Engineer: The target is a DUF6285 domain-containing protein from unclassified Rhodospirillales.

Target sequence: MRPKPSAGELLEIARKTLRGDLLAALPEGRRYEALMAANAIAIAGRVLERGEAPEREELASLARLMGEKDSAIPPDLFSPAEAGFAKAGPATVRERLGILYNRLCDELRAGKIVPGGSRHRAVFAHLRRTALDRLRESNPKALPDG

Starting minibinder: MSLLEKLYELFEKEDGEYFFLHVLDLKNNPNYDYKEAREILKEFYRRAKKSIEEAKKEGKEVDPKEEKAFEELKIAVFANFAIED

The two are predicted to dock like this:
Amino acid sequence: MRPKPSAGELLEIARKTLRGDLLAALPEGRRYEALMAANAIAIAGRVLERGEAPEREELASLARLMGEKDSAIPPDLFSPAEAGFAKAGPATVRERLGILYNRLCDELRAGKIVPGGSRHRAVFAHLRRTALDRLRESNPKALPDG
Amino acid sequence: MSLLEKLYELFEKEDGEYFFLHVLDLKNNPNYDYKEAREILKEFYRRAKKSIEEAKKEGKEVDPKEEKAFEELKIAVFANFAIED
């Protein structure tokens, strides 16, 4: 079991240190850099808090949208021996997302996503929903009020 | 037609749904690397924002459909690229 403070708690300590007395003690010309660092820490903390579920859900949704079967998804890129007993990690999920998004973009470039069609609307709904999920981590202030 | 000109055409038609598709295509386009795509989208966002703000400063009405299209553009861009202040 990992000790306390947790990774998220450590990030919050670092963020508060930067935004507290340290920020106030910095010259005016250096404060922007500290605010950027504090913001990066806040983003990392929100990503850590949400864990792997949002990207796994994104992959499941995109795979259904693309008509993927289990056999069409590449095998695990690490052998079970190299990974030990761990399941496929976030790097494998992101790699699979990249492959499927490249295929989606190929369809777009080939004119296969007809304006006003059901596929266009399904793709838009997926892209918008996942964009909102990304904003909850990276820039919650950019979220629409509705 | 350049990519930037294409994005302006989509914005003028107030077709926010297509922004998501074109932003995704730009992100994954083999003719642009990530930094190029990000800078193109940052520039487009800045120009669109400036256009709306200038119209409001001059007391001109901004079409609600254009404001909605701008909001969809912001969502699509900020979610898909790390936009630095």
């Amino acid at each position: 079991m990992r000790p306390k403070p947790s990774a998220g708690e450590l990030l919050e300590i670092a963020r508060k240190t930067l935004r507290g007395d340290l920020l106030a003690a910095l010259p005016e010309g250096r404060r922007y850099e500290a605010l950027m660092a504090a913001n990066a820490i806040a983003i990392a903390g929100r990503v850590l808090e949400r864990g792997e579920a949002p990207e796994r859900e994104e992959l499941a949704s995109l795979a259904r949208l693309m008509g993927e079967k289990d056999s069409a998804i590449p095998p695990d890129l690490f052998s079970p021996a190299e990974a030990g007993f761990a399941k496929a990690g976030p790097a494998t999920v992101r790699e699979r997302l990249g492959i499927l998004y490249n295929r989606l973009c190929d369809e777009l470039r080939a004119g296969k996503i007809v304006p006003g069609g059901s596929r266009h609307r399904a793709v838009f709904a997926h892209l918008r929903r996942t964009a909102l999920d990304r904003l909850r981590e990276s820039n919650p202030k950019a979220l629409p009020d509705g | 037609m350049s990519l930037l000109e294409k994005l302006y055409e989509l914005f003028e038609k107030e077709d926010g749904e297509y922004f998501f598709l074109h932003v995704l295509d730009l992100k994954n386009n083999p003719n642009y690397d990530y930094k190029e795509a990000r800078e193109i989208l940052k520039e487009f966002y800045r120009r669109a924002k400036k256009s709306i703000e200038e119209a409001k400063k001059e007391g001109k009405e901004v079409d609600p459909k254009e404001e909605k299209a701008f909001e969809e553009l912001k969502i699509a861009v900020f979610a898909n690229f790390a936009i630095e202040d």

Analyst: All structures and binding outcomes here are computed predictions, not measurements.

Engineer: Is the binder edit Asp85Asn beneficial, detrimental or neutral?

Analyst: Neutral, by prediction. Asp85, at the binder's tail, rests against target Tyr32, while asparagine finds no lasting partner. That contact seems dispensable, and the parent sequence stays unchanged.

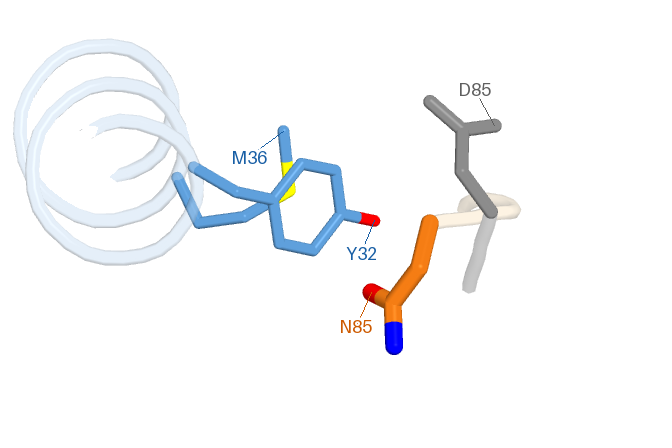
Asp85Asn beside target Tyr32 and Met36, with the old side chain gray, the new one orange and target residues blue. Dashes in these pictures mark polar contacts in a single prediction; the text counts only contacts that most of the models share.

Engineer: Does Asp25Ser make this a weaker binder?

Analyst: Yes, it is predicted to be weaker. Asp25, on binder helix 2, lies against target Leu108 and forms a salt bridge with target Arg109. Short, uncharged serine only grazes them, so losing the charge pair is the likely cost.

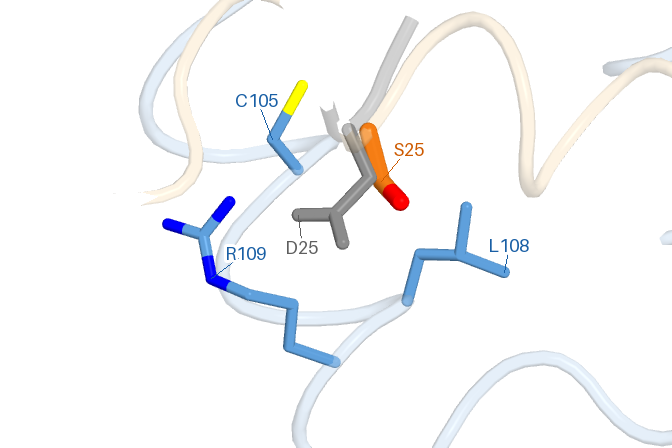
Asp25Ser with target Cys105, Leu108 and Arg109.

Engineer: Any binding benefit from Asn28Tyr?

Analyst: Yes, a predicted benefit. Asn28, on helix 2, touches target Cys105 and has a backbone hydrogen bond to target Arg109. Tyrosine lacks that bond here but spreads over target Tyr101, Asn102 and Cys105, probably burying more surface. This variant becomes the parent sequence.

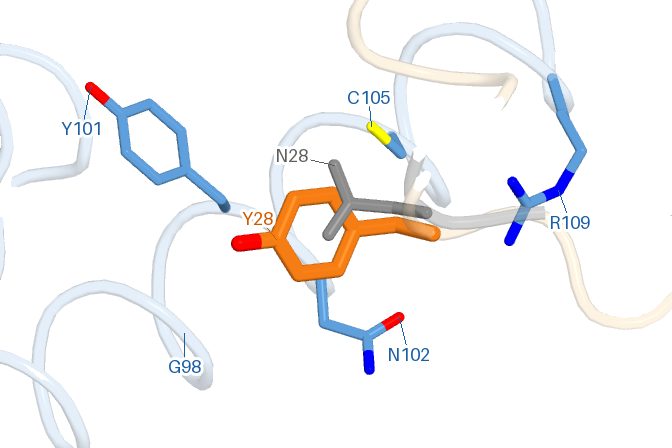
Asn28Tyr with target Tyr101, Asn102, Cys105 and Arg109.

Engineer: What does Asp25Val do to complex formation?

Analyst: Complex formation is predicted to be disfavored. Valine meets target Cys105, Leu108 and Leu127 but cannot keep aspartate's salt bridge to target Arg109. Nonpolar contact apparently does not make up for it, so Asp25 stays.

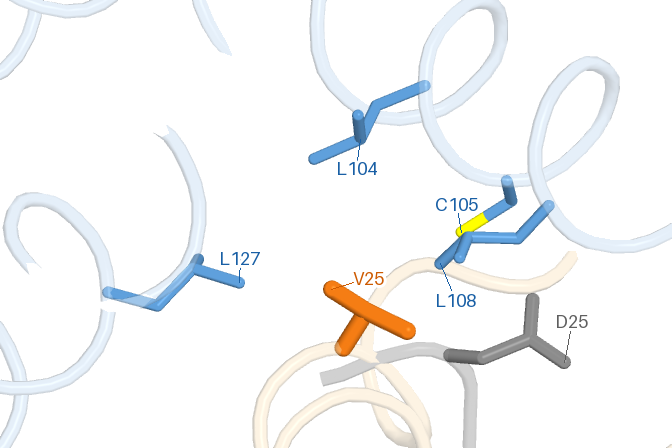
Asp25Val with target Cys105, Leu108 and Leu127, the old binder laid onto the new pose.

Engineer: Is Phe20Glu harmful or helpful?

Analyst: Very harmful, the prediction suggests. Phe20, on helix 2, sits against target Phe124, Leu127 and Arg128, and glutamate keeps only the Phe124 contact. A carboxylate probably suits this largely nonpolar patch poorly, despite the nearby arginine. The edit is dropped.

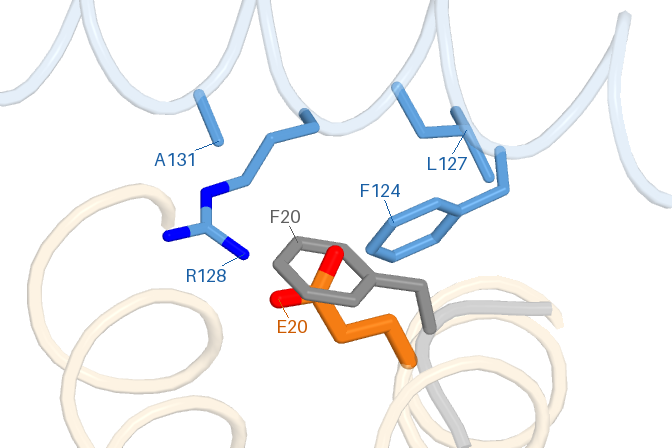
Phe20Glu with target Phe124, Leu127 and Arg128.

Engineer: Does Glu71Gln make the binder stick better?

Analyst: No, predicted binding stays roughly where it is. Glu71, on binder helix 4, touches target Pro144, whereas glutamine has no consistent contact. That touch appears to matter little, and the parent sequence stands.

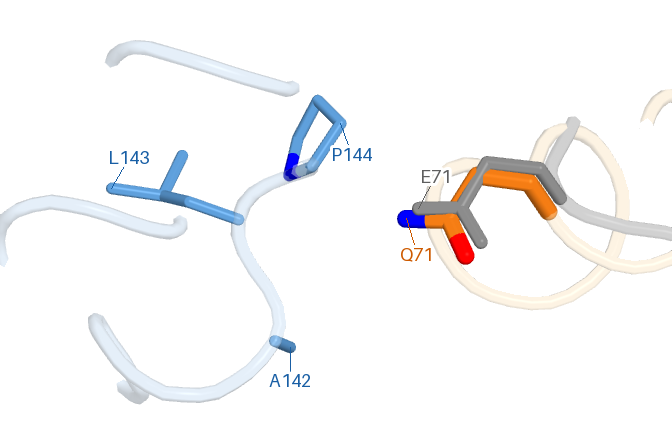
Glu71Gln with target Ala142, Leu143 and Pro144.

Engineer: Which label fits Phe20His + Leu21Phe: beneficial, detrimental or neutral?

Analyst: Beneficial, as modelled. On helix 2, His20 keeps the old ring's contacts with target Phe124, Leu127 and Arg128. Phe21 retains leucine's contacts with target Leu108, His120, Val123 and Leu127, and trades target Ile113 for Phe124. New hydrogen bonds also link binder Asp25 and Tyr28 to target Arg109 through the backbone, and binder Asn80 to target Arg134. The larger Phe21 may fill its hydrophobic site better, but neither edit can be credited alone. Both enter the parent sequence.

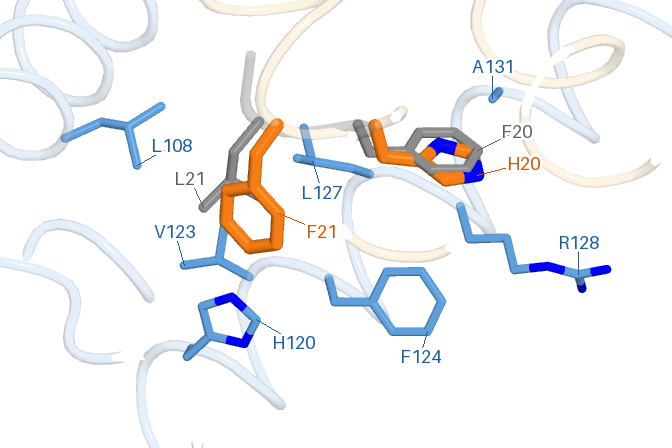
Phe20His + Leu21Phe with target Leu108, His120, Val123, Phe124, Leu127 and Arg128.

Engineer: Does Tyr18Met weaken binding?

Analyst: No, predicted binding is about the same. Tyr18, on helix 2, leans on target Pro115 and His120, while methionine only brushes target Leu108 and His120. The ring seems to contribute little, and the edit is not kept.

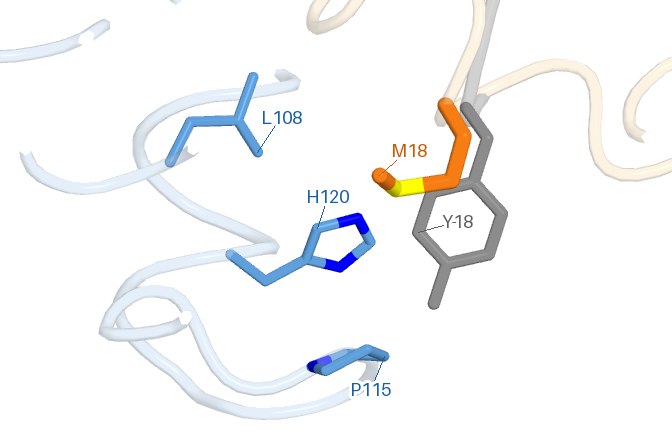
Tyr18Met with target Leu108, Pro115 and His120.

Engineer: Any benefit from Tyr18Ile?

Analyst: No benefit and no harm are expected. Isoleucine gives up tyrosine's contacts with target Pro115 and His120 without settling on others, again suggesting a peripheral position. Tyr18 stays.

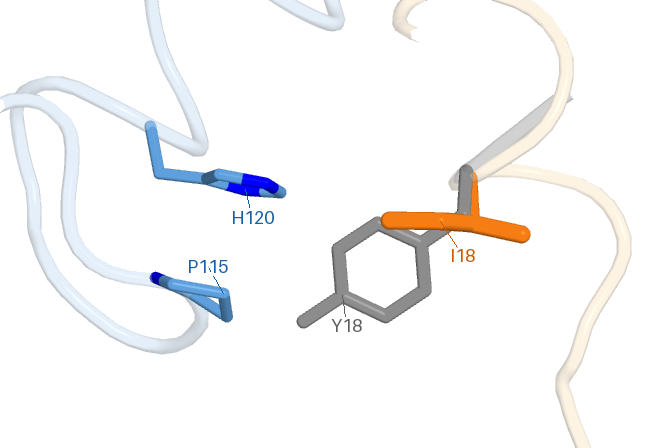
Tyr18Ile with target Pro115 and His120.

Engineer: How does Asp25Tyr + Phe78Thr affect complex formation?

Analyst: It is predicted to be disfavored. Tyr25 still touches target Arg109, but the salt bridge and backbone hydrogen bond disappear. On helix 4, Phe78 rests on target Ala142, which the smaller threonine hardly reaches. The result fits the earlier losses of Asp25, though either edit could contribute. Neither is kept.

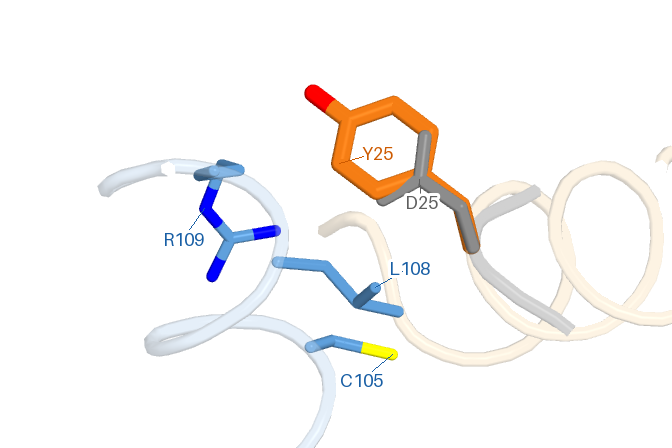
Asp25Tyr with target Cys105, Leu108 and Arg109.

Engineer: Is Leu24Arg harmful or helpful?

Analyst: Neither, going by the prediction. Leu24, on helix 2, nestles among target Tyr101, Leu104, Cys105 and Leu127. Arginine stays against Tyr101 and Leu127, forms a salt bridge with target Glu58, and hydrogen bonds to target Tyr101, Thr130 and the Leu127 backbone. These polar gains may just offset the lost packing and the cost of burying a charge. The parent sequence is unchanged.

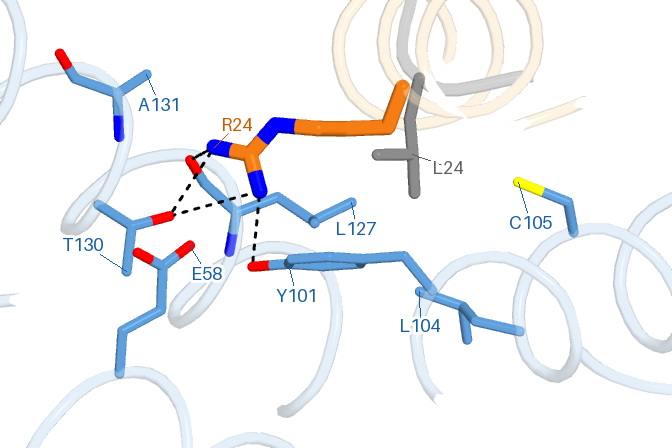
Leu24Arg with target Glu58, Tyr101, Leu127 and Thr130.

Engineer: Does the binder hold on better with Glu71Asp?

Analyst: No, computed binding hardly moves. The shorter aspartate keeps the charge but loses touch with target Pro144, apparently at little cost. The edit is not carried forward.

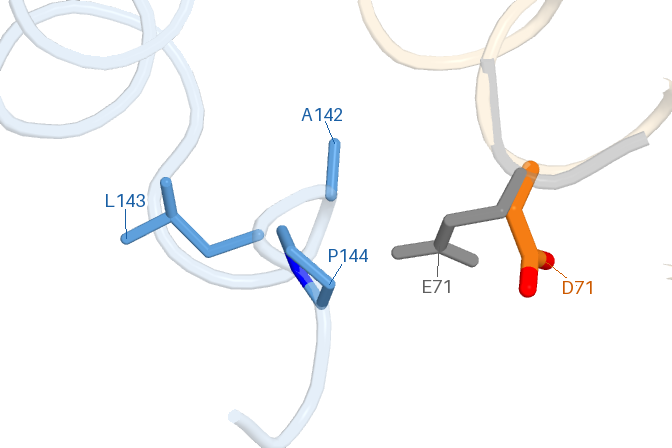
Glu71Asp with target Ala142, Leu143 and Pro144.

Engineer: Would you call Leu24Phe beneficial, detrimental or neutral?

Analyst: Beneficial, according to the prediction. Phenylalanine keeps leucine's contacts with target Tyr101, Cys105 and Leu127 but not Leu104, and binder Asn29 now meets target Arg109. A broad ring may fit more snugly beside Tyr101, although the contacts alone do not explain the gain. Phe24 joins the parent sequence.

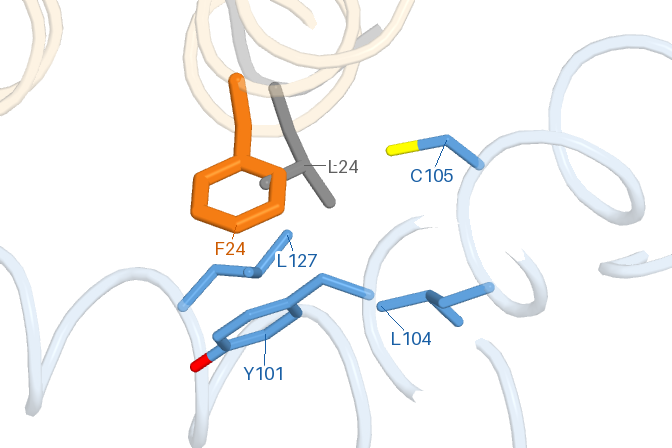
Leu24Phe with target Tyr101, Leu104, Cys105 and Leu127.

Engineer: Does Asp25Phe + Ala79Trp give a weaker binder?

Analyst: Yes, a far weaker one is predicted. In the parent sequence, Asp25 pairs with target Arg109, and Ala79 on helix 4 tucks against target Ala131 and Leu135. The variant cannot be placed reliably on the target, so its contacts are unknown. Lost charge, crowding by tryptophan or both could be responsible. Both edits are dropped.

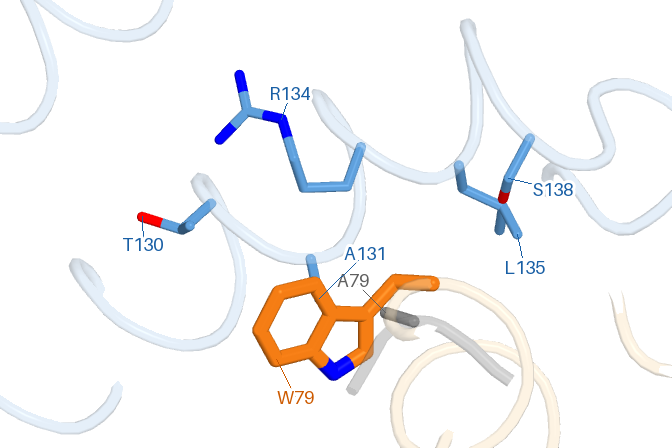
Ala79Trp with target Ala131, Arg134 and Leu135.

Engineer: Any binding benefit from Ala79Arg?

Analyst: None. It is a large predicted liability, and again no trustworthy bound arrangement emerges. Alanine's methyl group sits close to target Ala131 and Leu135, so a long, charged side chain probably has no room. Ala79 stays.

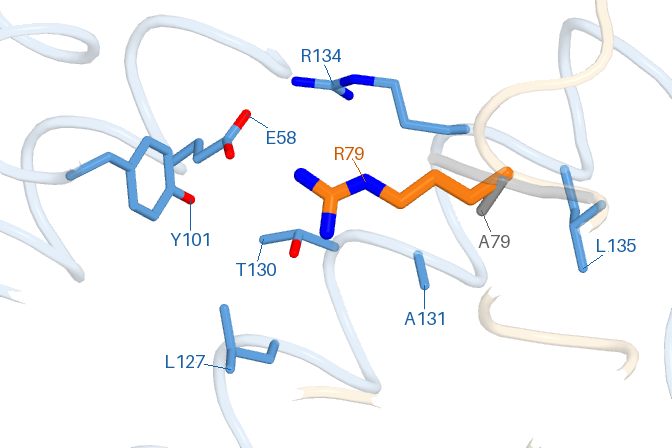
Ala79Arg with target Ala131, Arg134 and Leu135.

Engineer: What is the outlook for complex formation with Phe24Tyr + Tyr28Lys?

Analyst: It is predicted to be strongly disfavored. Tyr24 keeps target Tyr101 but loses Cys105 and Leu127. Lys28 keeps target Asn102 and Cys105 and gains a salt bridge with target Asp106, yet loses Tyr101 and the backbone bond to target Arg109, whose positive charge now lies near its own. Poorer packing and repulsion are both plausible, and the edits' effects cannot be separated. The parent sequence stands.

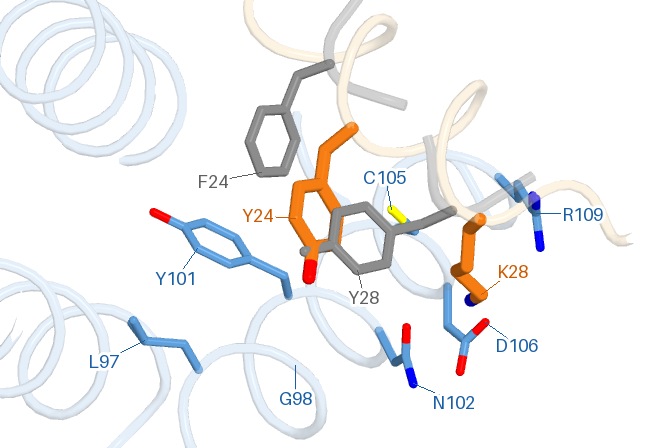
Phe24Tyr + Tyr28Lys with target Tyr101, Asn102, Cys105, Asp106 and Arg109.

Engineer: Does Glu71Thr harm or help?

Analyst: Neither, as modelled. In this parent sequence Glu71 only skims target Ala142 and Pro144, and threonine skims just Pro144. There seems little to lose at this edge, and the edit is left out.

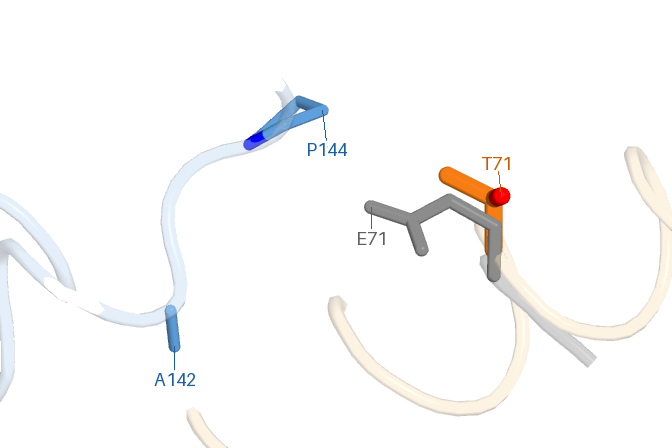
Glu71Thr with target Ala142 and Pro144.

Engineer: Does Tyr28Asp make the binder stick better?

Analyst: No, it makes predicted binding much worse. Tyrosine covers target Tyr101, Asn102 and Cys105 and has a backbone hydrogen bond to target Arg109. Aspartate loses all of that and scarcely reaches Arg109. A complementary charge apparently cannot replace the ring's packing, so Tyr28 stays.

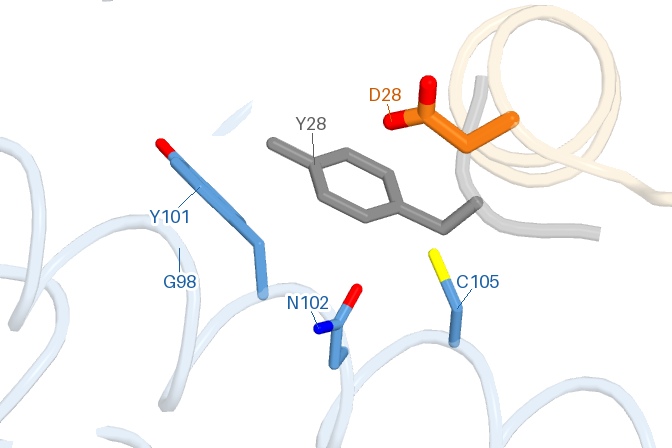
Tyr28Asp with target Gly98, Tyr101, Asn102 and Cys105.

Engineer: Which design comes out best overall?

Analyst: The one carrying Phe20His + Leu21Phe + Leu24Phe + Asn28Tyr. It is predicted to bind far better than the starting design, with a confidently modelled interface.

Final sequence: MSLLEKLYELFEKEDGEYFHFHVFDLKYNPNYDYKEAREILKEFYRRAKKSIEEAKKEGKEVDPKEEKAFEELKIAVFANFAIED

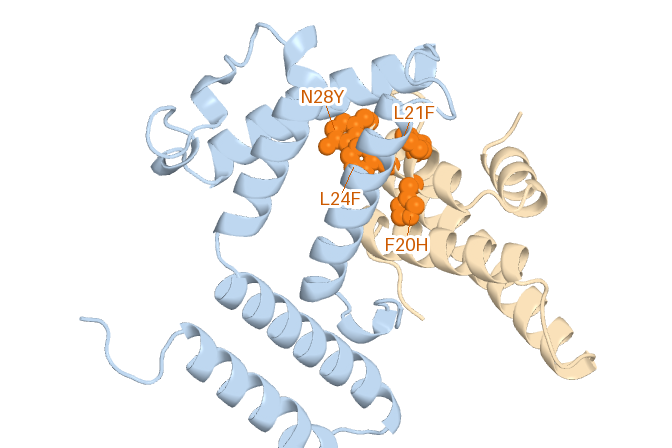
The whole final complex, with the target pale blue, the binder pale orange and side chains that differ from the start as orange spheres.

Engineer: What does this target want from a binder?

Analyst: The predictions favor an aromatic face on binder helix 2, with Phe24 against target Tyr101, Cys105 and Leu127, and Tyr28 across target Tyr101, Asn102 and Cys105. His20 and Phe21 are favored as a pair around target Phe124. Beside these rings, Asp25 is preferred, probably for its salt bridge to target Arg109. On helix 4, the small Ala79 suits the close approach to target Ala131 and Leu135. Binder Glu72 pairs with target Arg128, and binder Ile75 lies against target Leu132, Leu135 and Pro144, though no variant tests either.

The predictions argue against replacing Asp25, putting an acidic side chain at binder position 20 or 28, or adding bulk at 79. They also disfavor Tyr24 combined with Lys28. Arginine at 24 finds polar partners but only matches leucine, while binder positions 18, 71 and 85 tolerate the edits tried without any predicted gain.